The target is a BON domain-containing protein from Legionellales. The site on it consists mainly of a helix, the loop that follows and the start of a strand, and the binder is a nanobody (VHH).

Target sequence: MKYIILICSIGLFLSSCQRLNSPDFFNLTPGDNVITQRVQTAFAQTPRLEKAPIDVSVEHGIVSLSGFVKTIRQSDTAESVATQVEGVKQVENNLIVRK

Starting nanobody: EVQLVESGGGLVQPGGSLRLSCTTSTSISTPRAMGWYRQAPGKQRELVASIASNGVAIYADSMKGRFTISRDNARNTVFLEMNNLTTEDTAVYYCNAILTNSRGLLDEYWGQGTQVTVSS

This is the structural model for those sequences.
């Protein structure tokens, strides 16, 4: 009983404490939120994508890339990096190349 | 049928180096990506490194600076060069390949794994 109260006070999640009960949080098949975080992390670690304003959206393992890059090489790099992330089933590259 | 064949594992002393290699059996298309994952006893499988056909690589943060991934697209082969090994690197290392199937979706293929043991 008292441990449950402590967990809620530590979390401070205003949307719901129920997020901690998600099976995806503890196990094997990454949820869309985990895939999103992994893609964003991978982009941040890719120098060729530095300062590119890329938006990442994930639904059911389908990664949608939108926003702007300066070169076709950056567009291809972003798609390639997203493709390497575990759990990605498809990459929809909607990036606009604008010098 | 896609088969992945790993080689290069074995026993090494702490501070030592190993080079893993993995070849896909398919010669029809170049995998979109190839990479390495590892699983130590009692732990979950984790990414080590991955590299796309265009040469773009990603690494788990803990592997940066010690491990280098590379690939030979003509031979559909990926390599992992591991330096400054510690006992924490003891694991089964699995090769991974990502190919686009006939429906345009990404399929992941895995090798059987090669044991790396770092021990005095």
């Amino acid at each position: 009983m008292k441990y449950i109260i402590l967990i809620c006070s530590i979390g401070l999640f205003l949307s719901s404490c129920q997020r901690l009960n998600s099976p995806d949080f503890f196990n094997l098949t990454p949820g869309d939120n985990v895939i999103t975080q992994r893609v964003q992390t991978a982009f941040a670690q890719t120098p060729r994508l530095e300062k590119a304003p890329i938006d990442v959206s994930v639904e059911h393992g389908i990664v949608s890339l939108s926003g702007f890059v300066k070169t076709i090489r950056q567009s291809d790099t972003a798609e390639s990096v997203a493709t390497q992330v575990e759990g990605v089933k498809q990459v929809e590259n909607n990036l606009i190349v604008r010098k | 049928e896609v088969q992945l064949v790993e080689s290069g594992g074995g026993l090494v002393q702490p501070g030592g180096s190993l080079r893993l290699s993995c070849t896909t059996s398919t010669s029809i298309s170049t995998p979109r990506a190839m990479g390495w994952y590892r699983q130590a006893p009692g732990k979950q499988r984790e990414l080590v490194a991955s590299i796309a056909s265009n040469g773009v690589a990603i690494y788990a943060d803990s592997m940066k600076g010690r491990f280098t991934i590379s690939r030979d697209n003509a031979r559909n082969t990926v390599f992992l060069e591991m330096n400054n090994l510690t006992t924490e690197d003891t694991a089964v290392y699995y090769c991974n390949a990502i190919l686009t199937n006939s429906r345009g979706l990404l399929d992941e293929y895995w090798g059987q794994g090669t044991q790396v043991t770092v021990s005095s």

Numbering runs sequentially along each chain, not by an antibody scheme. The nanobody's binding loops, CDR1, CDR2 and CDR3, gather around Gln84 on the target helix, and CDR3 extends to target Val88, Lys89 and Gln90. Structures and effects on binding alike are a model's computed judgments, not measurements. Each trial makes one mutation in the running best.

## Trial 1: S53I

Does the S53I variant retain, exceed or fall short of the starting design's binding? It is predicted to exceed it. Neither serine nor isoleucine at this CDR2 position makes a consistent contact with the target, so the contacts do not explain the gain. S53I is carried forward into the running best.

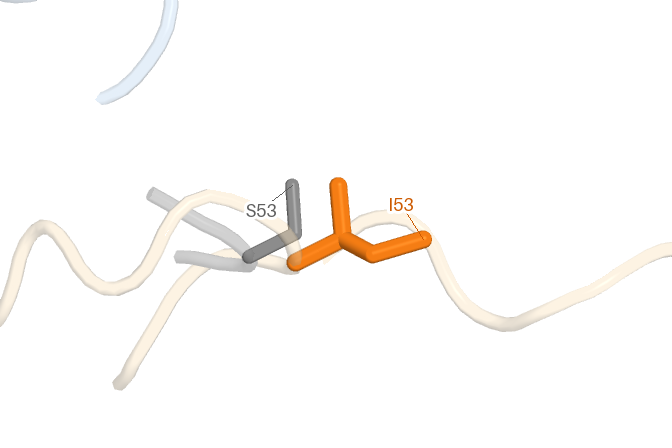
S53I is shown with the old side chain in gray and the new one in orange, and no target residue (blue in these close-ups) is near enough to be drawn. Here and below, any dashes link polar atoms that lie close in one sampled model; the text goes by what most predictions agree on, which may be fewer bonds.

## Trial 2: S50H

Briefly, what does S50H do to binding? It impairs predicted binding severely. Ser50 in CDR2 hydrogen-bonds to target Gln84 and rests against it, whereas the histidine variant cannot be placed reliably on the target. Histidine can form hydrogen bonds too, but its ring may be too large for the space that serine occupies. Ser50 stays.

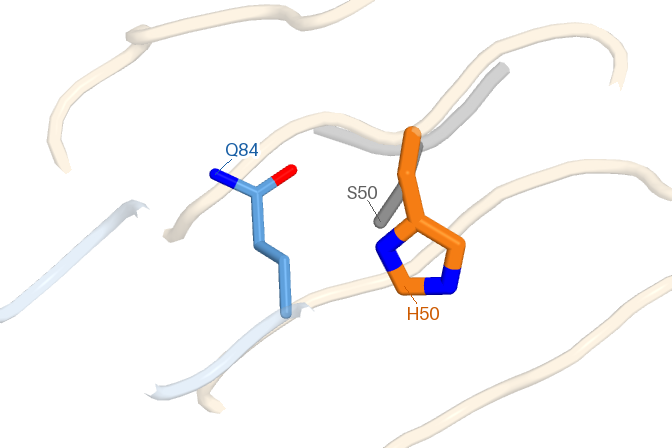
The S50H mutation is shown beside target Gln84.

## Trial 3: L106T

Would you expect L106T to help this binder engage the target? No, it is predicted to hinder engagement greatly. Leu106 in CDR3 nestles against target Thr83, Val88 and Lys89, and its backbone hydrogen-bonds to that of Lys89. With threonine, the arrangement of the complex is uncertain. A shorter, more polar side chain probably covers this patch poorly, and Leu106 is kept.

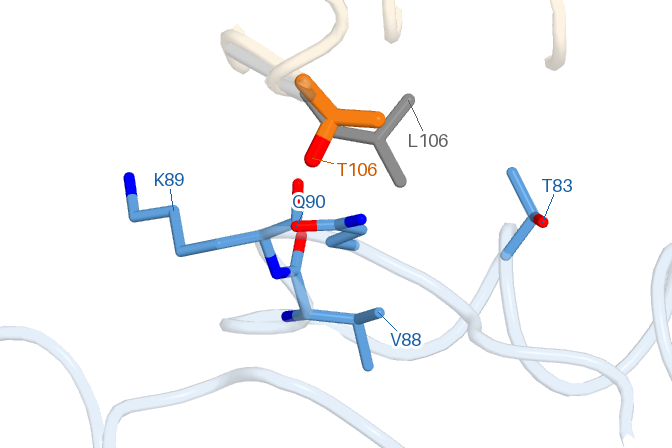
L106T is overlaid on the earlier design's pose, with target Thr83, Val88, Lys89 and Gln90.

## Trial 4: I58V

Does the I58V variant match, surpass or trail the running best? It trails in predicted binding. Ile58 in CDR2 lies against target Val81 and Gln84, while valine keeps only the contact with Val81. Valine is similarly branched and hydrophobic but one carbon smaller, so the reach to Gln84 seems to matter. The running best keeps Ile58.

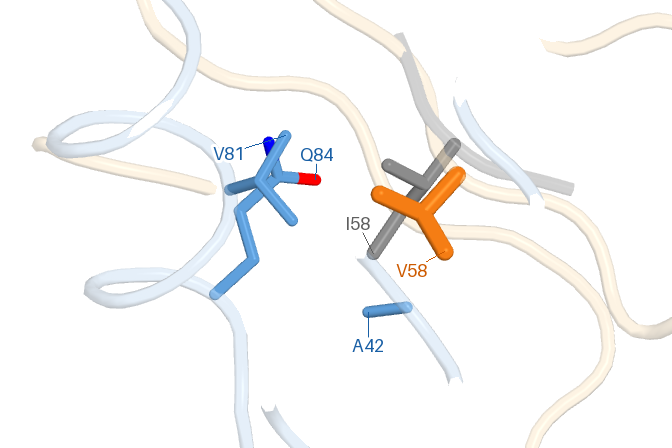
I58V is shown with target Ala42, Val81 and Gln84.

## Trial 5: L106N

In short, how does L106N affect binding? It weakens modelled binding sharply. Asparagine preserves this CDR3 position's backbone hydrogen bond and packing with target Lys89, but loses leucine's contacts with target Thr83 and Val88. Together with the threonine result, this suggests that the backbone link is not enough without a sizeable nonpolar side chain. Leu106 remains.

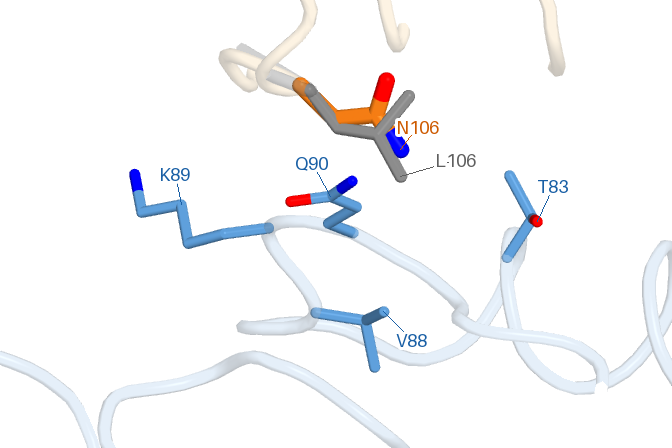
L106N appears among target Thr83, Val88, Lys89 and Gln90.

## Trial 6: N54I

Should N54I help the nanobody engage its target? No, it is expected to hinder engagement. Asn54 in CDR2 hydrogen-bonds to target Ser80, and isoleucine merely leans on that residue. Elsewhere, binder Val56 loses its contact with Ser80, while binder Ile98 gains one with target Thr83. The serine hydroxyl appears better served by a polar partner, and Asn54 is retained.

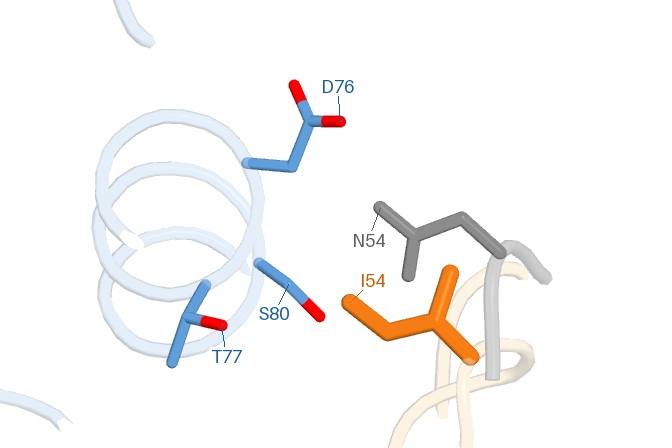
N54I is shown with target Asp76, Thr77 and Ser80.

## Trial 7: D107R

Does the D107R variant retain, exceed or fall short of the running best's binding? It is predicted to fall far short. Asp107 in CDR3 only grazes target Lys89, yet the arginine variant has no dependable placement. Swapping a negative charge for a bulky positive one near a lysine could cause repulsion, though so faint a contact leaves that explanation tentative. Asp107 stays.

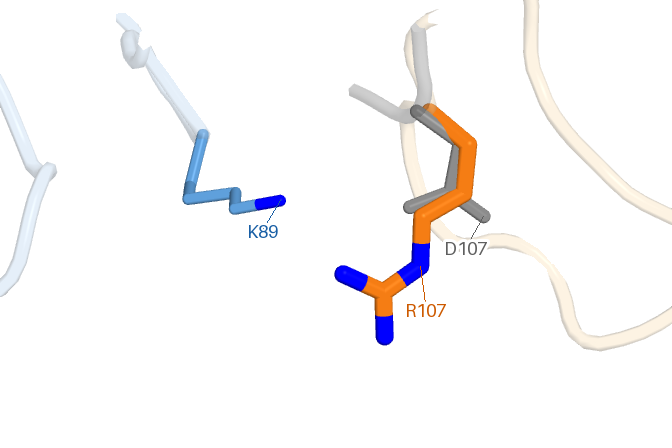
D107R is laid onto the earlier design's pose beside target Lys89.

## Trial 8: I58Q

Briefly, what does I58Q mean for binding? It means a large predicted loss. Isoleucine here gives CDR2 a nonpolar surface against target Val81 and Gln84, and with glutamine the complex is too uncertain to assign contacts. Since valine costs less than glutamine, hydrophobic character may matter even more than reach at this position. The mutation is dropped.

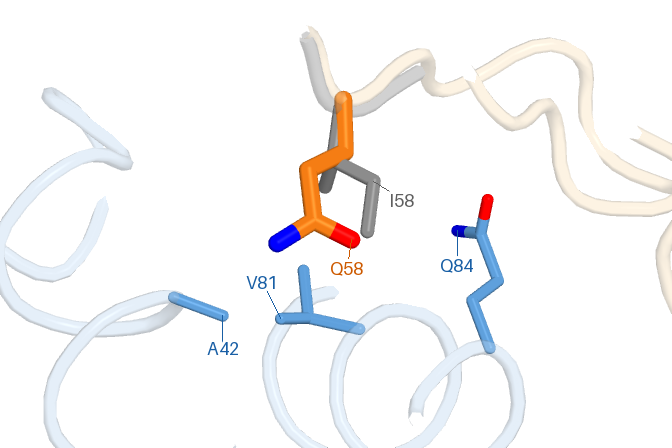
I58Q is superimposed on the earlier design's pose, with target Ala42, Val81 and Gln84.

## Trial 9: S50I

Would you expect S50I to aid engagement? No, it is predicted to be a major hindrance. Isoleucine removes the hydroxyl of binder Ser50, a hydrogen-bonding partner of target Gln84, and adds branched bulk. No trustworthy binding arrangement emerges. As with histidine, crowding is a plausible cause, perhaps compounded by the loss of polarity. Ser50 is kept.

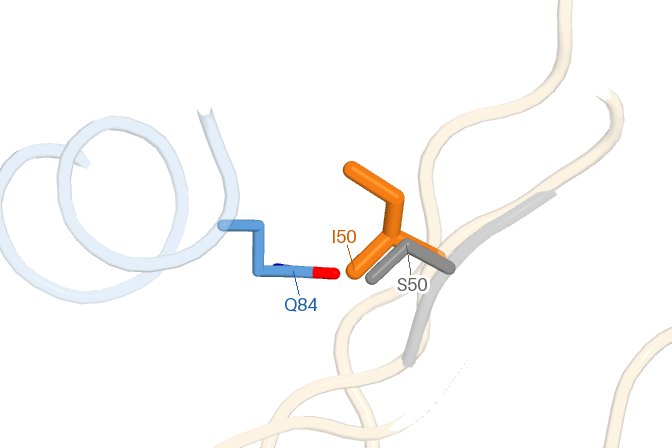
S50I is overlaid on the earlier design's pose next to target Gln84.

## Trial 10: V56M

Does the V56M variant equal, beat or lag behind the running best? It lags far behind in computed binding. Val56 in CDR2 sits against target Ser80 and hydrogen-bonds through its backbone to target Gln84. The methionine variant cannot be positioned with confidence. A compact, branched residue may let this backbone approach the helix in a way that a long, flexible one does not. Val56 remains.

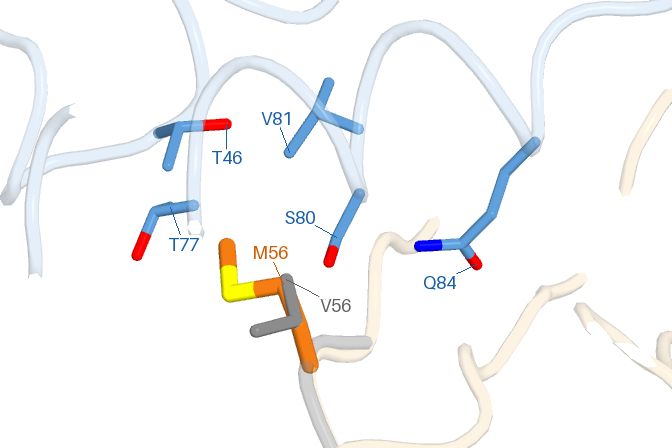
V56M is laid onto the earlier design's pose, with target Thr46, Thr77, Ser80, Val81 and Gln84.

## Trial 11: S50F

How does S50F affect binding? It badly impairs predicted binding. Phenylalanine puts a large ring where binder Ser50 touches and hydrogen-bonds to target Gln84, and the model settles on no reliable complex. Histidine, isoleucine and phenylalanine differ in chemistry, but all are larger than serine and lack its hydroxyl. That points to a tight, polar space, and Ser50 stays.

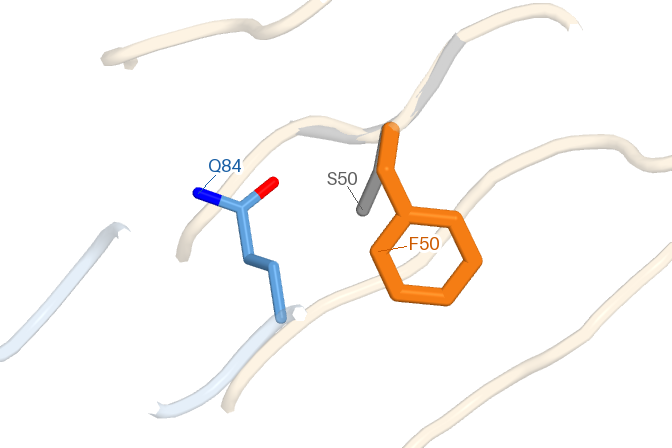
S50F is superimposed on the earlier design's pose beside target Gln84.

## Trial 12: I98Y

Is I98Y likely to help the binder engage the target? No, modelled engagement is much poorer. Ile98 in CDR3 presses against target Gln84, while the tyrosine variant's placement is too doubtful to interpret. With CDR1 and CDR2 also gathered around that glutamine, there may be no room for a long, rigid aromatic side chain at this position. Ile98 is retained.

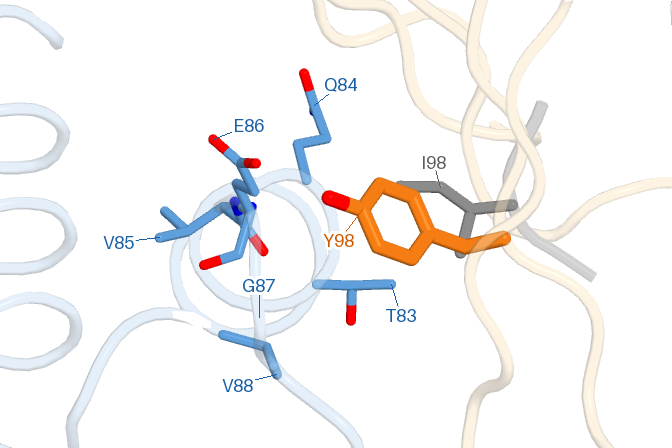
I98Y is shown with target Thr83, Gln84, Val85, Glu86, Gly87 and Val88.

## Trial 13: R32N

Does the R32N variant retain, exceed or fall short of the running best's binding? It is predicted to fall short by a wide margin. Arg32 in CDR1 lies against target Thr83, and the asparagine variant yields no convincing complex. Asparagine is shorter and uncharged, so lost reach, lost charge or both could be responsible. The running best keeps Arg32.

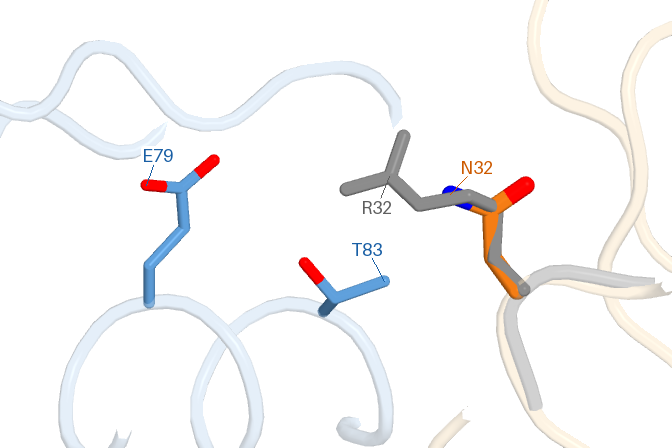
R32N is overlaid on the earlier design's pose, with target Glu79 and Thr83.

## Trial 14: I51N

Briefly, what does I51N do to binding? It lowers predicted binding. The backbone hydrogen bond from this CDR2 position to target Gln84 persists. Binder Ala52 even gains a backbone hydrogen bond to Gln84, and binder Tyr37 and Trp110 come to rest against target Glu86. These contacts do not explain the decline, though isoleucine may help support the nanobody's own fold. Ile51 stays.

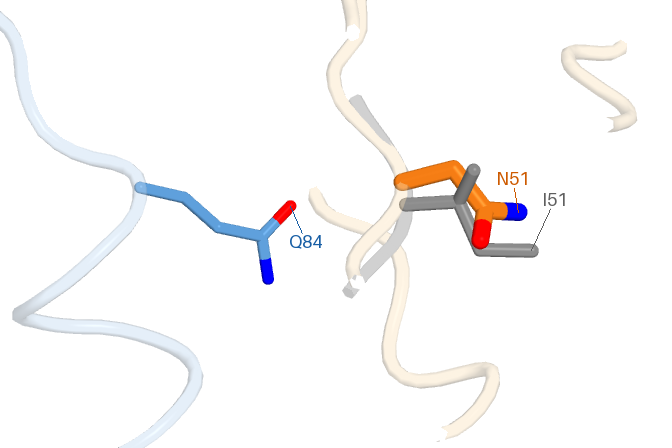
I51N is shown with target Gln84.

## Trial 15: R32L

Would you expect R32L to improve engagement? No, it is predicted to hinder engagement severely. Leucine might seem able to replace the packing of binder Arg32 against target Thr83, but the variant has no well-defined position on the target. Both a polar and a nonpolar replacement fare poorly, which suggests that arginine's length or positive charge matters here. Arg32 is kept.

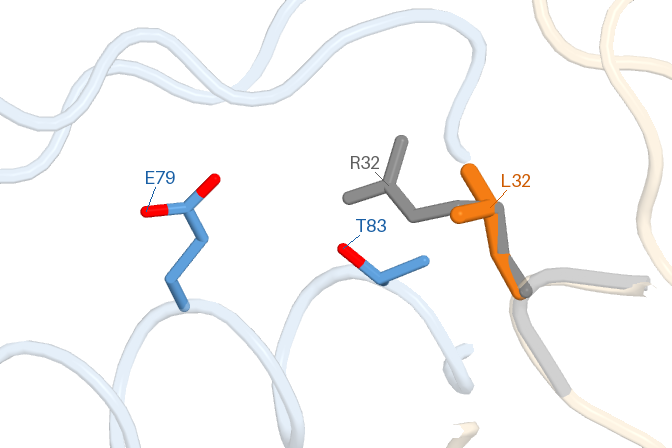
R32L is laid onto the earlier design's pose, with target Glu79 and Thr83.

## Trial 16: E108W

Does the E108W variant match, surpass or trail the running best? It far surpasses it in predicted binding. Glu108 in CDR3 hydrogen-bonds to the backbone of target Gly87, but also lies against target Glu86, bringing negative charges together. Tryptophan gives up that hydrogen bond and spreads across target Gln84, Val85 and Glu86. Binder Ala52 meanwhile trades its packing against Gln84 for a backbone hydrogen bond to it.

The gain plausibly comes from relieving charge repulsion and adding a broad contact surface, although this mutation cannot separate those effects. E108W is carried forward.

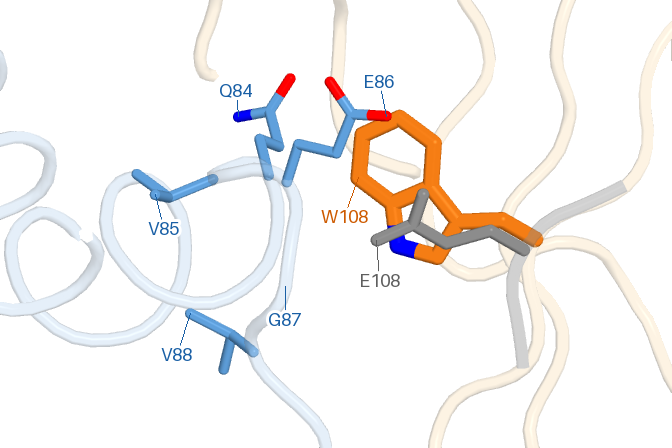
E108W is shown with target Gln84, Val85, Glu86, Gly87 and Val88.

## The overall best design

The overall best design combines S53I and E108W. Its predicted binding is far better than that of the starting nanobody, and its interface is modelled with confidence.

Final sequence: EVQLVESGGGLVQPGGSLRLSCTTSTSISTPRAMGWYRQAPGKQRELVASIAINGVAIYADSMKGRFTISRDNARNTVFLEMNNLTTEDTAVYYCNAILTNSRGLLDWYWGQGTQVTVSS

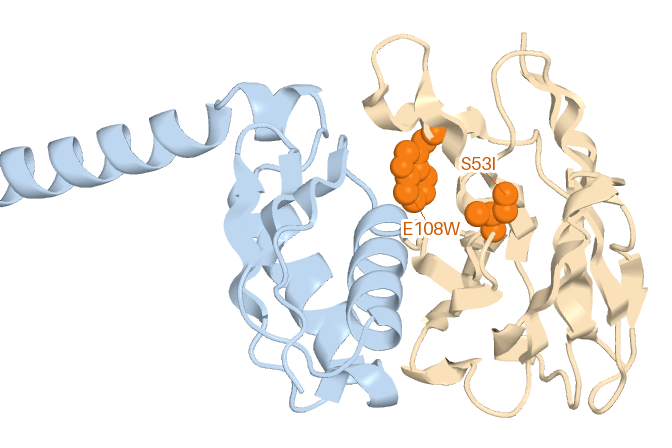
The whole final complex is shown with the target in pale blue, the binder in pale orange and the side chains changed by S53I and E108W as orange spheres.

## What this target wants from a binder

The predictions favor a close fit around target Gln84. On the binder, that means a small, hydrogen-bonding Ser50, backbone hydrogen bonds from Ile51, Ala52 and Val56, and nonpolar packing from Ala33 and Ile58. Along the same helix, they favor polar Asn54 opposite target Ser80 and long, positively charged Arg32 against target Thr83. Isoleucine is also preferred to serine at binder position 53, for reasons the contacts do not reveal.

Toward the target's loop, the predictions favor substantial hydrophobic side chains in CDR3. Leu106 covers target Thr83, Val88 and Lys89 while pairing with the Lys89 backbone, and Trp108 offers an uncharged ring to target Gln84, Val85 and Glu86. Framework Arg45 supplies a salt bridge to that same Glu86.

The predictions argue against larger side chains at binder positions 50, 56 and 98, smaller or more polar ones at 58 and 106, and shorter, neutral ones at 32. They also disfavor making position 51 polar or position 54 nonpolar. Finally, they suggest keeping like charges apart, with no negative charge at binder position 108 beside target Glu86 and, more tentatively, no positive charge at 107 near target Lys89.